# Side-chain replacements in an antibody Fv modelled against ThiS

The target is the bacterial thiamine biosynthesis protein ThiS, and the binder is an antibody Fv. Every structure and binding effect described here comes from computation rather than measurement.

Target sequence: MIKVNGRDREWEEYLTVELLLKKCKYTFPLIMVKVSGKYIPKEKYKDTLIMDGDDVQVIHSIAGG

Starting design: VH: EVQLVESGGGLVQPDGSLRLSCAVSGYSVSGYDPWNWIRQAPGKGLEWVASVYDNGGTSYNPSVKGRITISRDDSKNTFYLQMNSLRAEDTAVYYCARIKVTEDGFAFDVWGQGTLVTVSS VL: DIQLTQSPSSLSASVGDRVTITCRASQSVTPLGVNFLNWYQQKPGKAPKLLIYAASNLQSGVPSRFSGSGSGTDFTLTISSLQPEDFATYYCQQFLYLPFTFGQGTKVEIK

Predicted complex (target, then binder):
Amino acid sequence: MIKVNGRDREWEEYLTVELLLKKCKYTFPLIMVKVSGKYIPKEKYKDTLIMDGDDVQVIHSIAGG
Amino acid sequence: EVQLVESGGGLVQPDGSLRLSCAVSGYSVSGYDPWNWIRQAPGKGLEWVASVYDNGGTSYNPSVKGRITISRDDSKNTFYLQMNSLRAEDTAVYYCARIKVTEDGFAFDVWGQGTLVTVSS
Amino acid sequence: DIQLTQSPSSLSASVGDRVTITCRASQSVTPLGVNFLNWYQQKPGKAPKLLIYAASNLQSGVPSRFSGSGSGTDFTLTISSLQPEDFATYYCQQFLYLPFTFGQGTKVEIK
């Protein structure tokens, strides 16, 4: 199990930041990701593995209107 | 270092059209950071106008939606603001700017010098 | 829309004075403890320049007399010892909600 913005989610082997965002359908205009307190820049999303027990924060702007 | 240079401003009649350009150097316009236009009417504050994102998506201020289009041309490392149906209230200095994403937040970290658009009365 | 209200709208101060400018957001801009609030300086005839990002982080190359604080709806920019080159208009700005918005500005004049 991992946490994403405080909510439990199943962990899987070979789970990357890119795959997680795709599964969560996160398409926000401005986004940043921290994995267990570590900032992950967009260029590293497809190469950064999420481990079982990680705490993922997805911080983003909100589309109005 | 990243530099942004606006061009294409000038005097235009009401209901006219104008295209602004922002030439980017030191960074690829196709990178991950969003590209933006911010304007400032004479003697007034700053107003965000439009953004284009790395996935090709766009956002517009409601005040200009339907009349203004942001776009980019990766082959020229340039992004644009197409302005149609211009009105007196569109008279402003138009700045291009980059949003930098950092571990702490987002900011307009690099700005161009601005280009003046004057819609004649 | 998030409205940002700055106080004061203008001020005059002497070189060496401590200057404080406030920015109040119409709703919180601090989701998950991240401050979506920045400060910019604009000198006459020039483009804005980033001073402070995420409420309290000093941009590279900005003098240490500038500092920022706050969270939620209330934010402060402080100039600890005003210098002649600090004559400018200062803007707060938020990135939480589209449309992205700026405060109305605070004009700082040197007496």

Heavy- and light-chain residues carry the prefixes H: and L: and are numbered sequentially along each chain; target residues have no prefix. In the starting design, CDR-H3 and CDR-L3 converge on Leu30, which meets H:Ile99, H:Phe106, L:Phe95 and L:Phe100. The CDR-L3 backbone hydrogen-bonds to that of Ile62, while CDR-L1 lies against the strand bearing Ile59 and His60. H:Tyr53 rests on Pro29, H:Tyr32 and H:Asp54 reach helical Lys42, and H:Glu103 contacts Lys34 and Tyr39. Each mutant is compared with its parent, the best design up to that point.

(1) H:G57S/L:P31Q replaces a CDR-H2 glycine and a CDR-L1 proline, neither in steady contact with the target. The pair is computed to be favorable, and this mutant becomes the parent. H:Ser57 grazes Pro29, and L:Gln31 grazes Ile59, His60 and Ile62. L:Leu32 gains packing on Ile59 and H:Asp54 on Lys42, while L:Phe36 leaves His60. Removing proline may let CDR-L1 settle against the strand, but the two contributions cannot be separated.

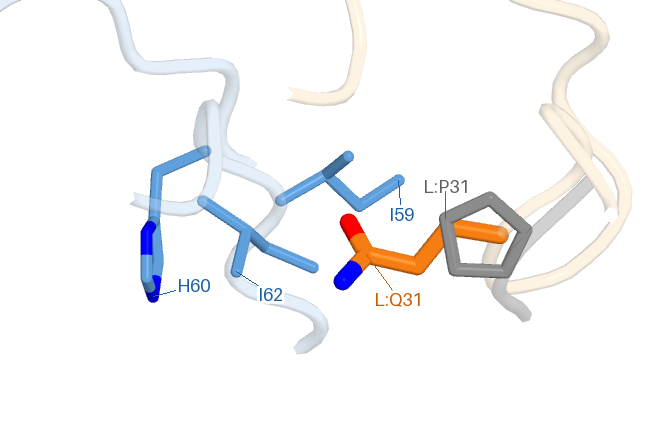
L:P31Q beside Ile59, His60 and Ile62, with the old side chain gray, the new one orange and target residues blue. Throughout, dashed lines are the polar contacts of just the one model drawn; the text counts only contacts that most of the models share.

(2) H:I99F enlarges a CDR-H3 residue that packs against Leu30. The replacement is predicted to be harmful. Phenylalanine still meets Leu30, and H:Val101 now packs on Tyr39, so lost contacts do not explain the result. The ring may fit this space less well than a compact aliphatic side chain.

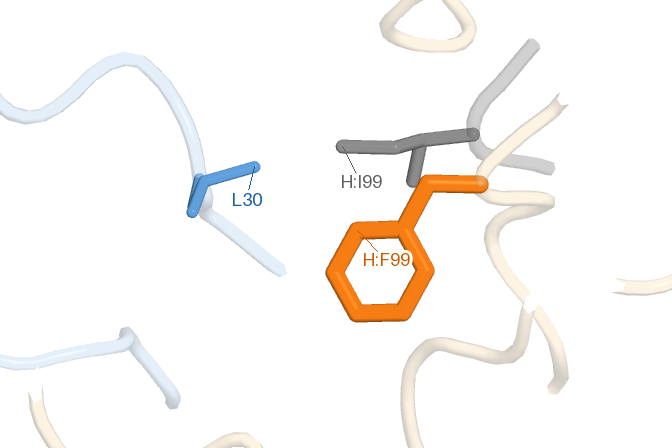
H:I99F beside Leu30.

(3) L:L98M alters a CDR-L3 leucine that lies against Phe28 and Ala63 and shares a backbone hydrogen bond with Ile62. The change is predicted to be harmless but brings no gain, so leucine stays. Methionine loses Phe28 while keeping Ala63 and the hydrogen bond, which suggests some latitude among hydrophobic side chains here.

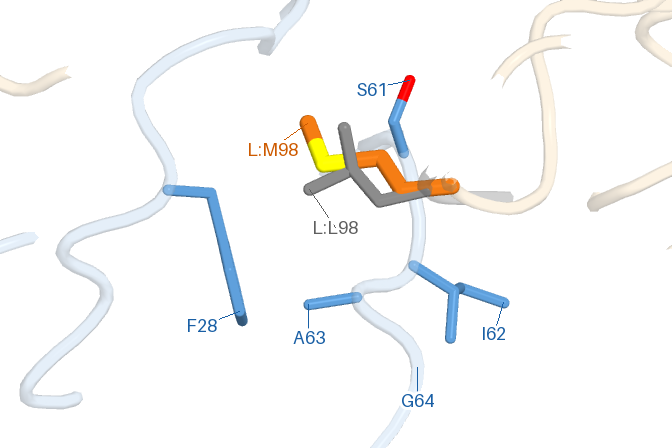
L:L98M with Phe28, Ile62 and Ala63.

(4) H:Y53S/H:G105A combines replacement of the CDR-H2 tyrosine covering Phe28 and Pro29 with that of a CDR-H3 glycine barely reaching Met32. Together they are computed to be strongly unfavorable. Serine retains only Pro29, alanine adds no appreciable contact, and the backbone hydrogen bond between L:Phe95 and Ser61 disappears. Either the missing ring or the added methyl group could be responsible.

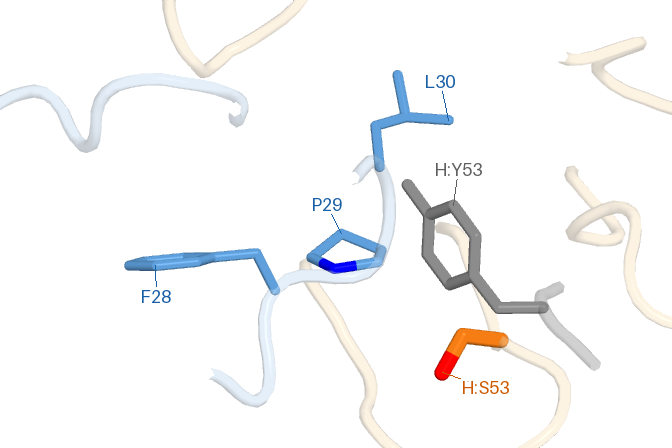
H:Y53S near Phe28, Pro29 and Leu30.

(5) L:F95Y adds a hydroxyl to a CDR-L3 residue whose contact in the parent is a backbone hydrogen bond with Ser61. This is computed to be unfavorable. The bond survives, and H:Asp54 packs less closely on Lys42, but that distant change offers little explanation. A larger, more polar ring may be poorly accommodated near Leu30.

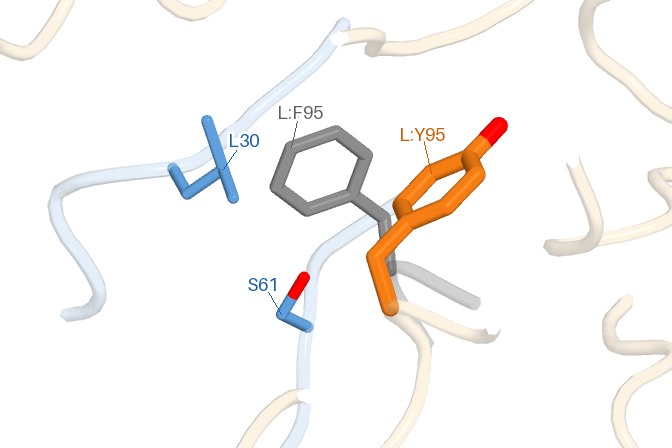
L:F95Y with Leu30 and Ser61.

(6) In H:G105I/L:Q31L, the glycine beside Met32 and the glutamine skirting Ile59, His60 and Ile62 both become aliphatic. The combination is predicted to be very harmful. Both new side chains remain at the margin of the target. H:Val101 gains a backbone hydrogen bond with Tyr39 and H:Asp104 a salt bridge with Lys34, but the H:Ile99–Leu30 and L:Phe95–Ser61 contacts are lost. This pattern suggests a shifted CDR-H3, with new polar contacts failing to compensate for lost packing.

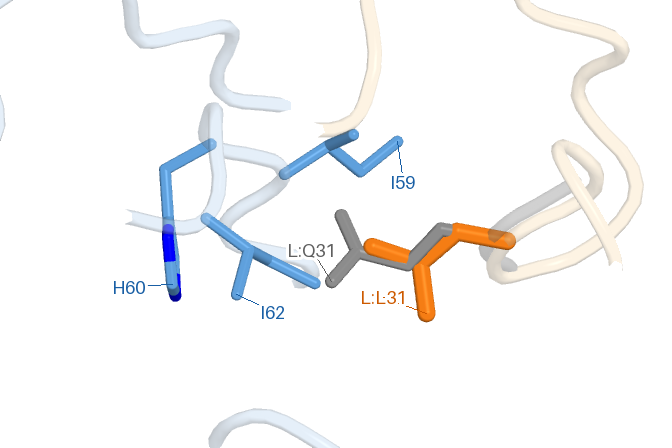
L:Q31L against Ile59, His60 and Ile62.

(7) H:Y53R puts a long cationic side chain in place of the ring on Phe28 and Pro29. The computed effect is unfavorable. Arginine holds Pro29 but not Phe28. Although L:Leu98 also reaches Pro29, the H:Asp54 packing on Lys42 and the L:Phe95 bond to Ser61 are lost. A flexible chain probably covers these two target rings less well than tyrosine does.

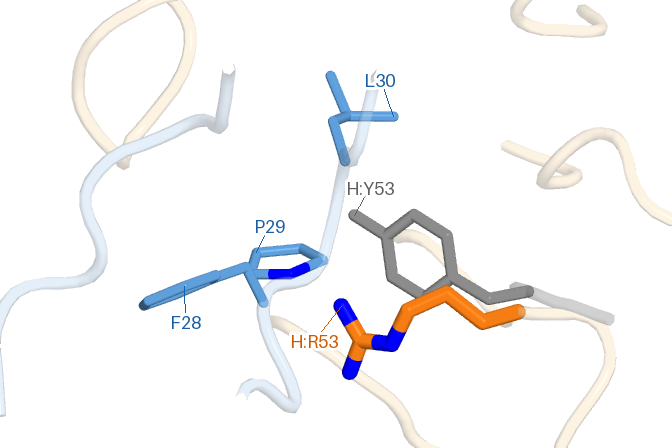
H:Y53R near Phe28, Pro29 and Leu30.

(8) H:Y53S, now made alone, removes the same ring from Phe28 and Pro29. It is predicted to be harmful, though less so than in mutant 4. Serine scarcely reaches Pro29, and the L:Phe95 bond to Ser61 again disappears. Loss of aromatic packing is the likely cost, and the comparison implies that H:G105A added a penalty to the double mutant.

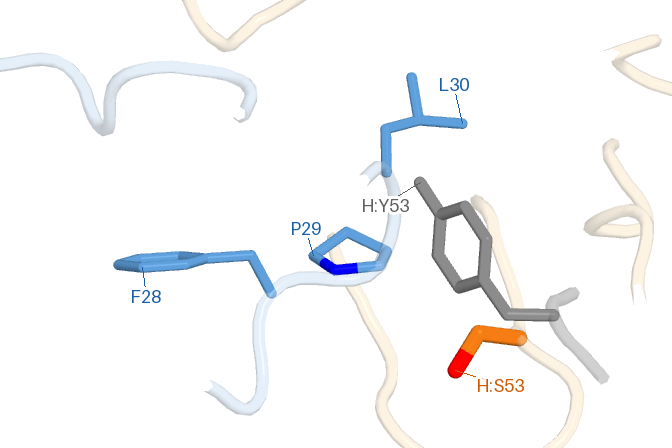
H:Y53S with Phe28, Pro29 and Leu30.

(9) H:D54N neutralizes the CDR-H2 aspartate that packs against Lys42 and forms a salt bridge with it. The amide is computed to be unfavorable. It keeps no steady target contact, and L:Phe100 loses Leu30. Since asparagine and aspartate are similar in size, the negative charge appears to be what engages the lysine.

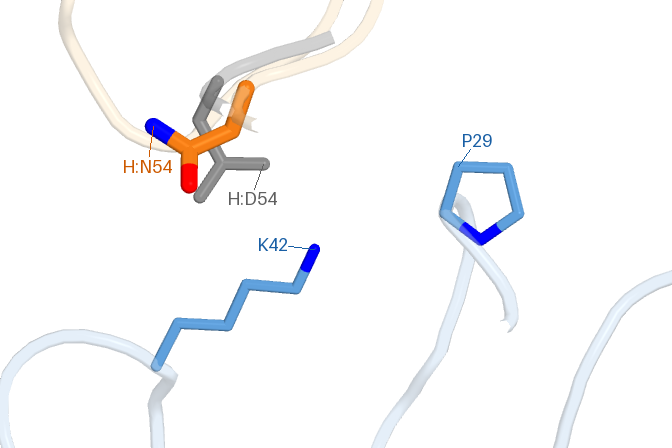
H:D54N with Pro29 and Lys42.

(10) H:F106L trims the CDR-H3 residue spanning Leu30, Ile31 and Met32. Leucine is predicted to be harmful here. It keeps Leu30 and Met32 but loses Ile31, suggesting that this hydrophobic stretch needs the breadth of a ring.

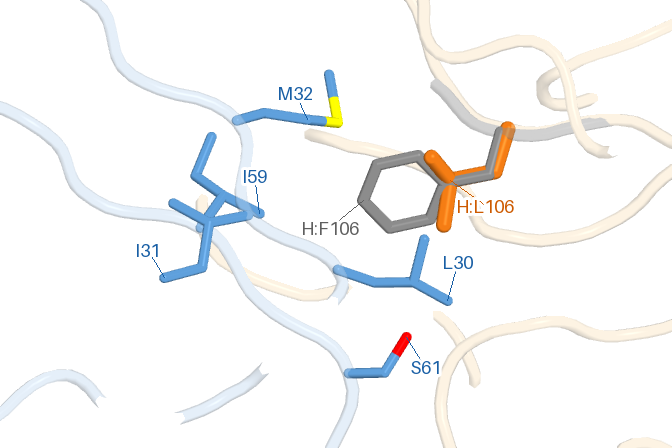
H:F106L against Leu30, Ile31 and Met32.

(11) H:Y53E/H:N55S changes both the tyrosine on Phe28 and Pro29 and a nearby asparagine that also packs on Pro29. The pair is computed to be unfavorable. Glutamate retains only Pro29, serine has no steady contact, and L:Leu98 picks up Pro29. The loss of Phe28 echoes the other replacements of H:Tyr53, although the share due to H:N55S is unknown.

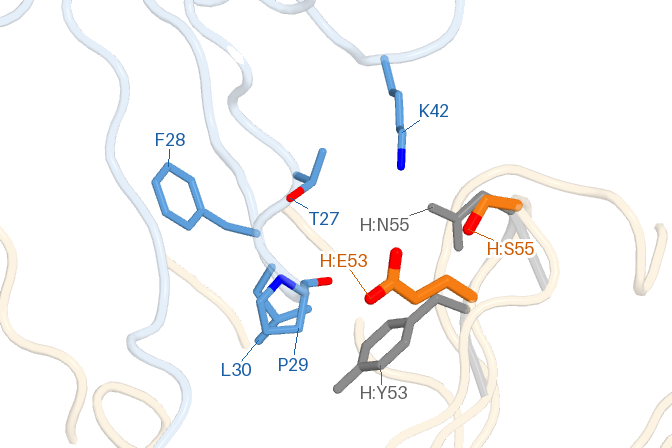
H:Y53E/H:N55S near Phe28, Pro29 and Lys42.

(12) H:D54P introduces proline at the residue that pairs with Lys42. The effect is predicted to be severely harmful. The salt bridge is gone, and proline only brushes the lysine. Beyond removing the charge, it may constrain the CDR-H2 backbone, which would account for a larger penalty than with asparagine.

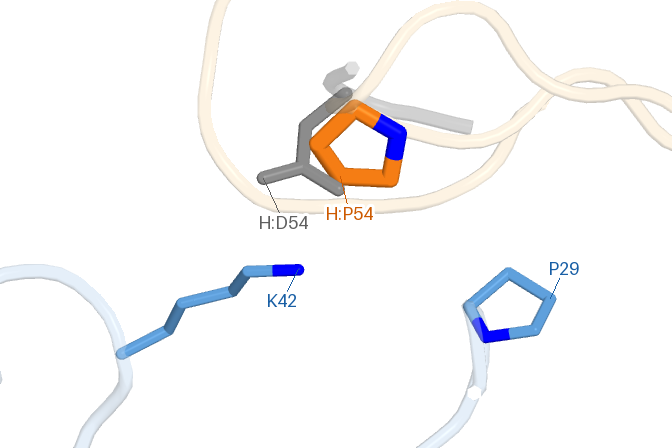
H:D54P with Pro29 and Lys42.

(13) H:I99N/H:F106V replaces the isoleucine on Leu30 and the phenylalanine across Leu30, Ile31 and Met32. This mutant is computed to be highly unfavorable. Asparagine barely reaches Leu30, valine only skims Leu30 and Met32, and L:Phe95 loses its bond to Ser61. The two changes together probably strip too much nonpolar surface from the center of the interface.

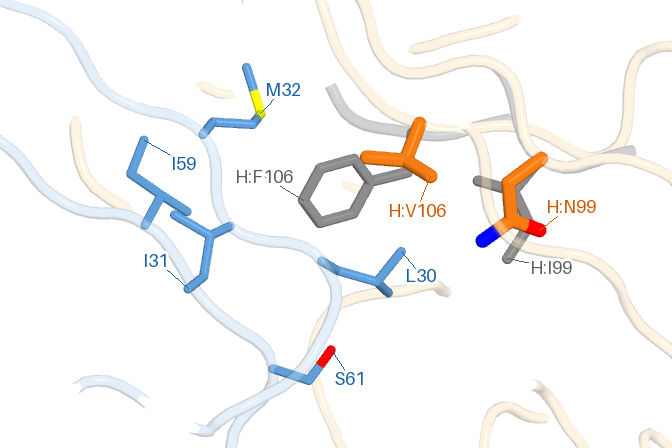
H:I99N/H:F106V around Leu30, Ile31 and Met32.

(14) H:G105S/H:F106L alters the glycine at the edge of Met32 along with the adjacent ring on Leu30, Ile31 and Met32. The result is predicted to be very harmful, more so than H:F106L alone. Leucine again misses Ile31, serine hardly touches Met32, and L:Leu96 stops packing on Ile62. Serine thus seems to add a cost, perhaps because the loop needs a backbone shape accessible to glycine.

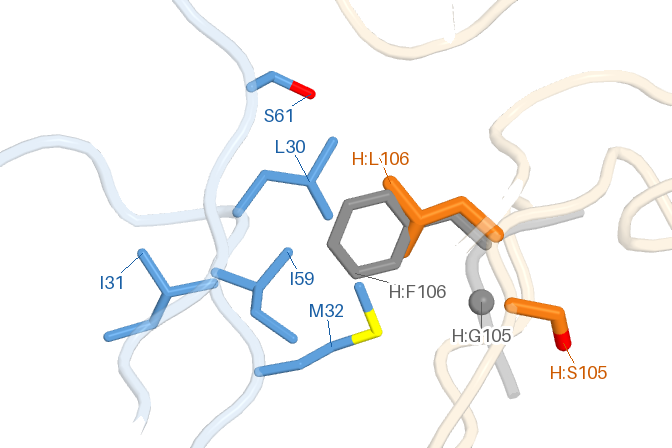
H:G105S/H:F106L beside Leu30, Ile31 and Met32.

(15) L:Q31L is made alone at the residue lightly touching Ile59, His60 and Ile62. Its computed effect is neutral, and the parent is retained. Leucine makes the same light contacts, so the amide appears dispensable in this parent. The large penalty of mutant 6 therefore probably arose from H:G105I.

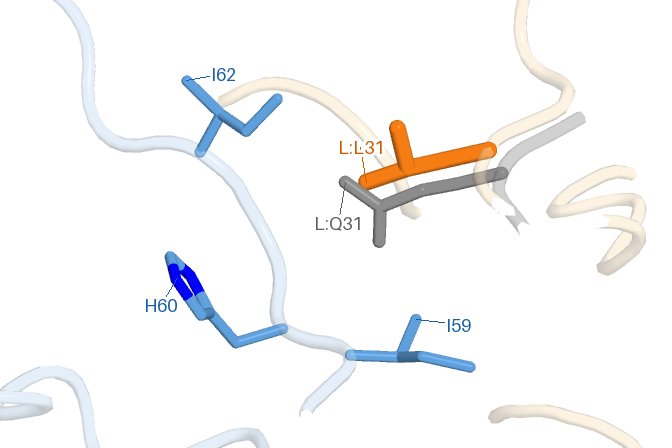
L:Q31L with Ile59, His60 and Ile62.

(16) L:F95L changes the CDR-L3 phenylalanine whose backbone bonds to Ser61. The replacement is predicted to be helpful and is carried into the new parent. The hydrogen bond persists, and L:Gln31 now packs on Ile59. Given the opposite result with tyrosine, a smaller nonpolar side chain may let the light-chain loops seat more closely.

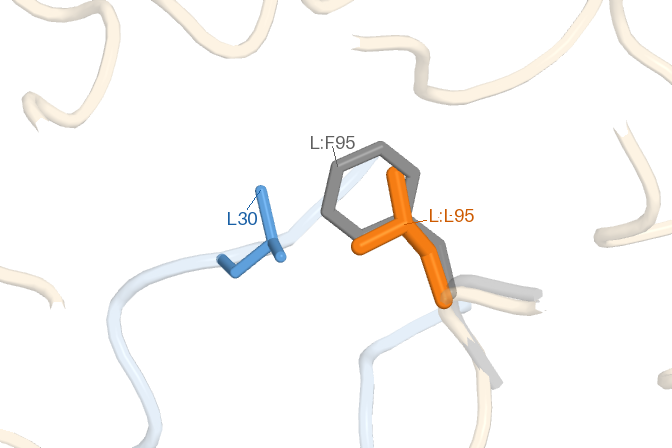
L:F95L beside Leu30.

(17) H:F106I/L:L96I places isoleucine at the residue covering Leu30, Ile31 and Met32 and at the CDR-L3 leucine that packs on and hydrogen-bonds to Ile62. The combination is computed to be markedly unfavorable. H:Ile106 misses Ile31, and L:Ile96 keeps the backbone bond but packs on Ser61 instead. L:Phe36 gains Met32, while the H:Tyr53–Phe28 and H:Asn55–Pro29 contacts and the H:Glu103 backbone bond to Lys34 are lost. Removing the ring probably contributes, but neither replacement is isolated.

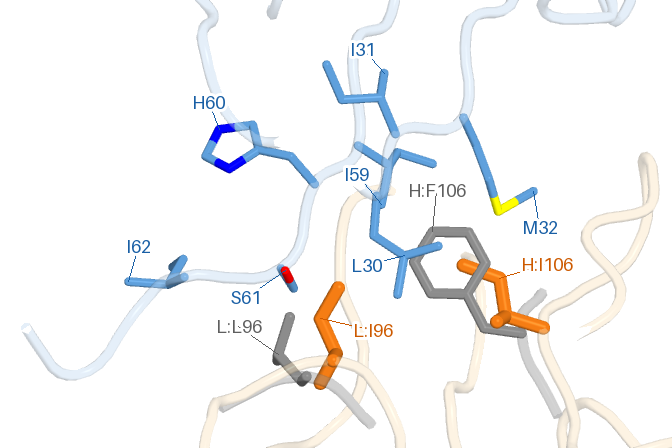
H:F106I/L:L96I with Leu30, Ile31, Met32, Ser61 and Ile62.

(18) L:F36L shortens a CDR-L1 residue that packs on Ile59. The change is computed to be favorable and is retained. Leucine itself only grazes Ile59, but H:Phe106 now extends to Ile59 and His60, and L:Leu32 forms a backbone hydrogen bond with Gln57. The smaller side chain apparently makes room for its neighbors to approach the strand.

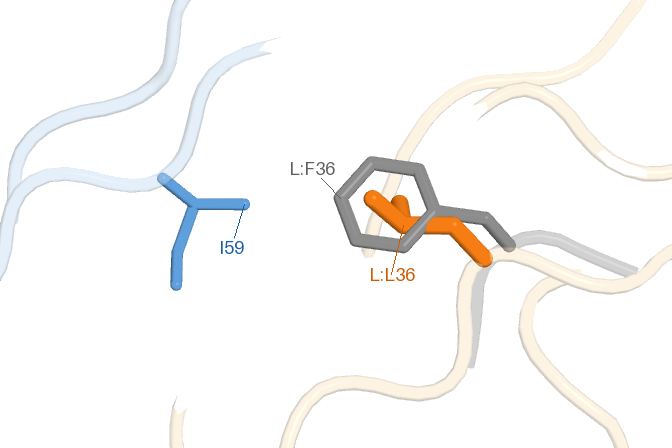
L:F36L beside Ile59.

Mutant 18 is the best design overall, carrying H:G57S, L:P31Q, L:F36L and L:F95L. It is predicted to bind far better than the starting design, and its interface is modelled with confidence.

Final design: VH: EVQLVESGGGLVQPDGSLRLSCAVSGYSVSGYDPWNWIRQAPGKGLEWVASVYDNGSTSYNPSVKGRITISRDDSKNTFYLQMNSLRAEDTAVYYCARIKVTEDGFAFDVWGQGTLVTVSS VL: DIQLTQSPSSLSASVGDRVTITCRASQSVTQLGVNLLNWYQQKPGKAPKLLIYAASNLQSGVPSRFSGSGSGTDFTLTISSLQPEDFATYYCQQLLYLPFTFGQGTKVEIK

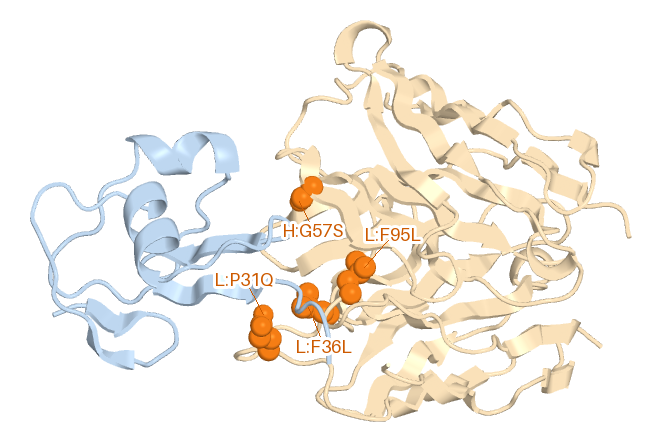
The final complex, with the target pale blue, the binder pale orange and side chains that differ from the start as orange spheres.

For this target, the predictions favor a hydrophobic center held by polar contacts at its edges. The surface formed by Leu30, Ile31, Met32 and Ile59 is best served by phenylalanine at H:106, with isoleucine at H:99 against Leu30. Phe28 and Pro29 favor the tyrosine ring at H:53, and Lys42 favors aspartate at H:54. CDR-L3 meets Ser61 and Ile62 through backbone hydrogen bonds, with leucine or methionine acceptable at L:98. Leucine is preferred to phenylalanine at L:36 and L:95, while glutamine and leucine appear interchangeable at L:31.

The predictions argue against removing the ring at H:53 or H:106, losing the charge at H:54, or introducing phenylalanine at H:99 or tyrosine at L:95. Glycine also seems best kept at H:105, although that inference rests on double mutants.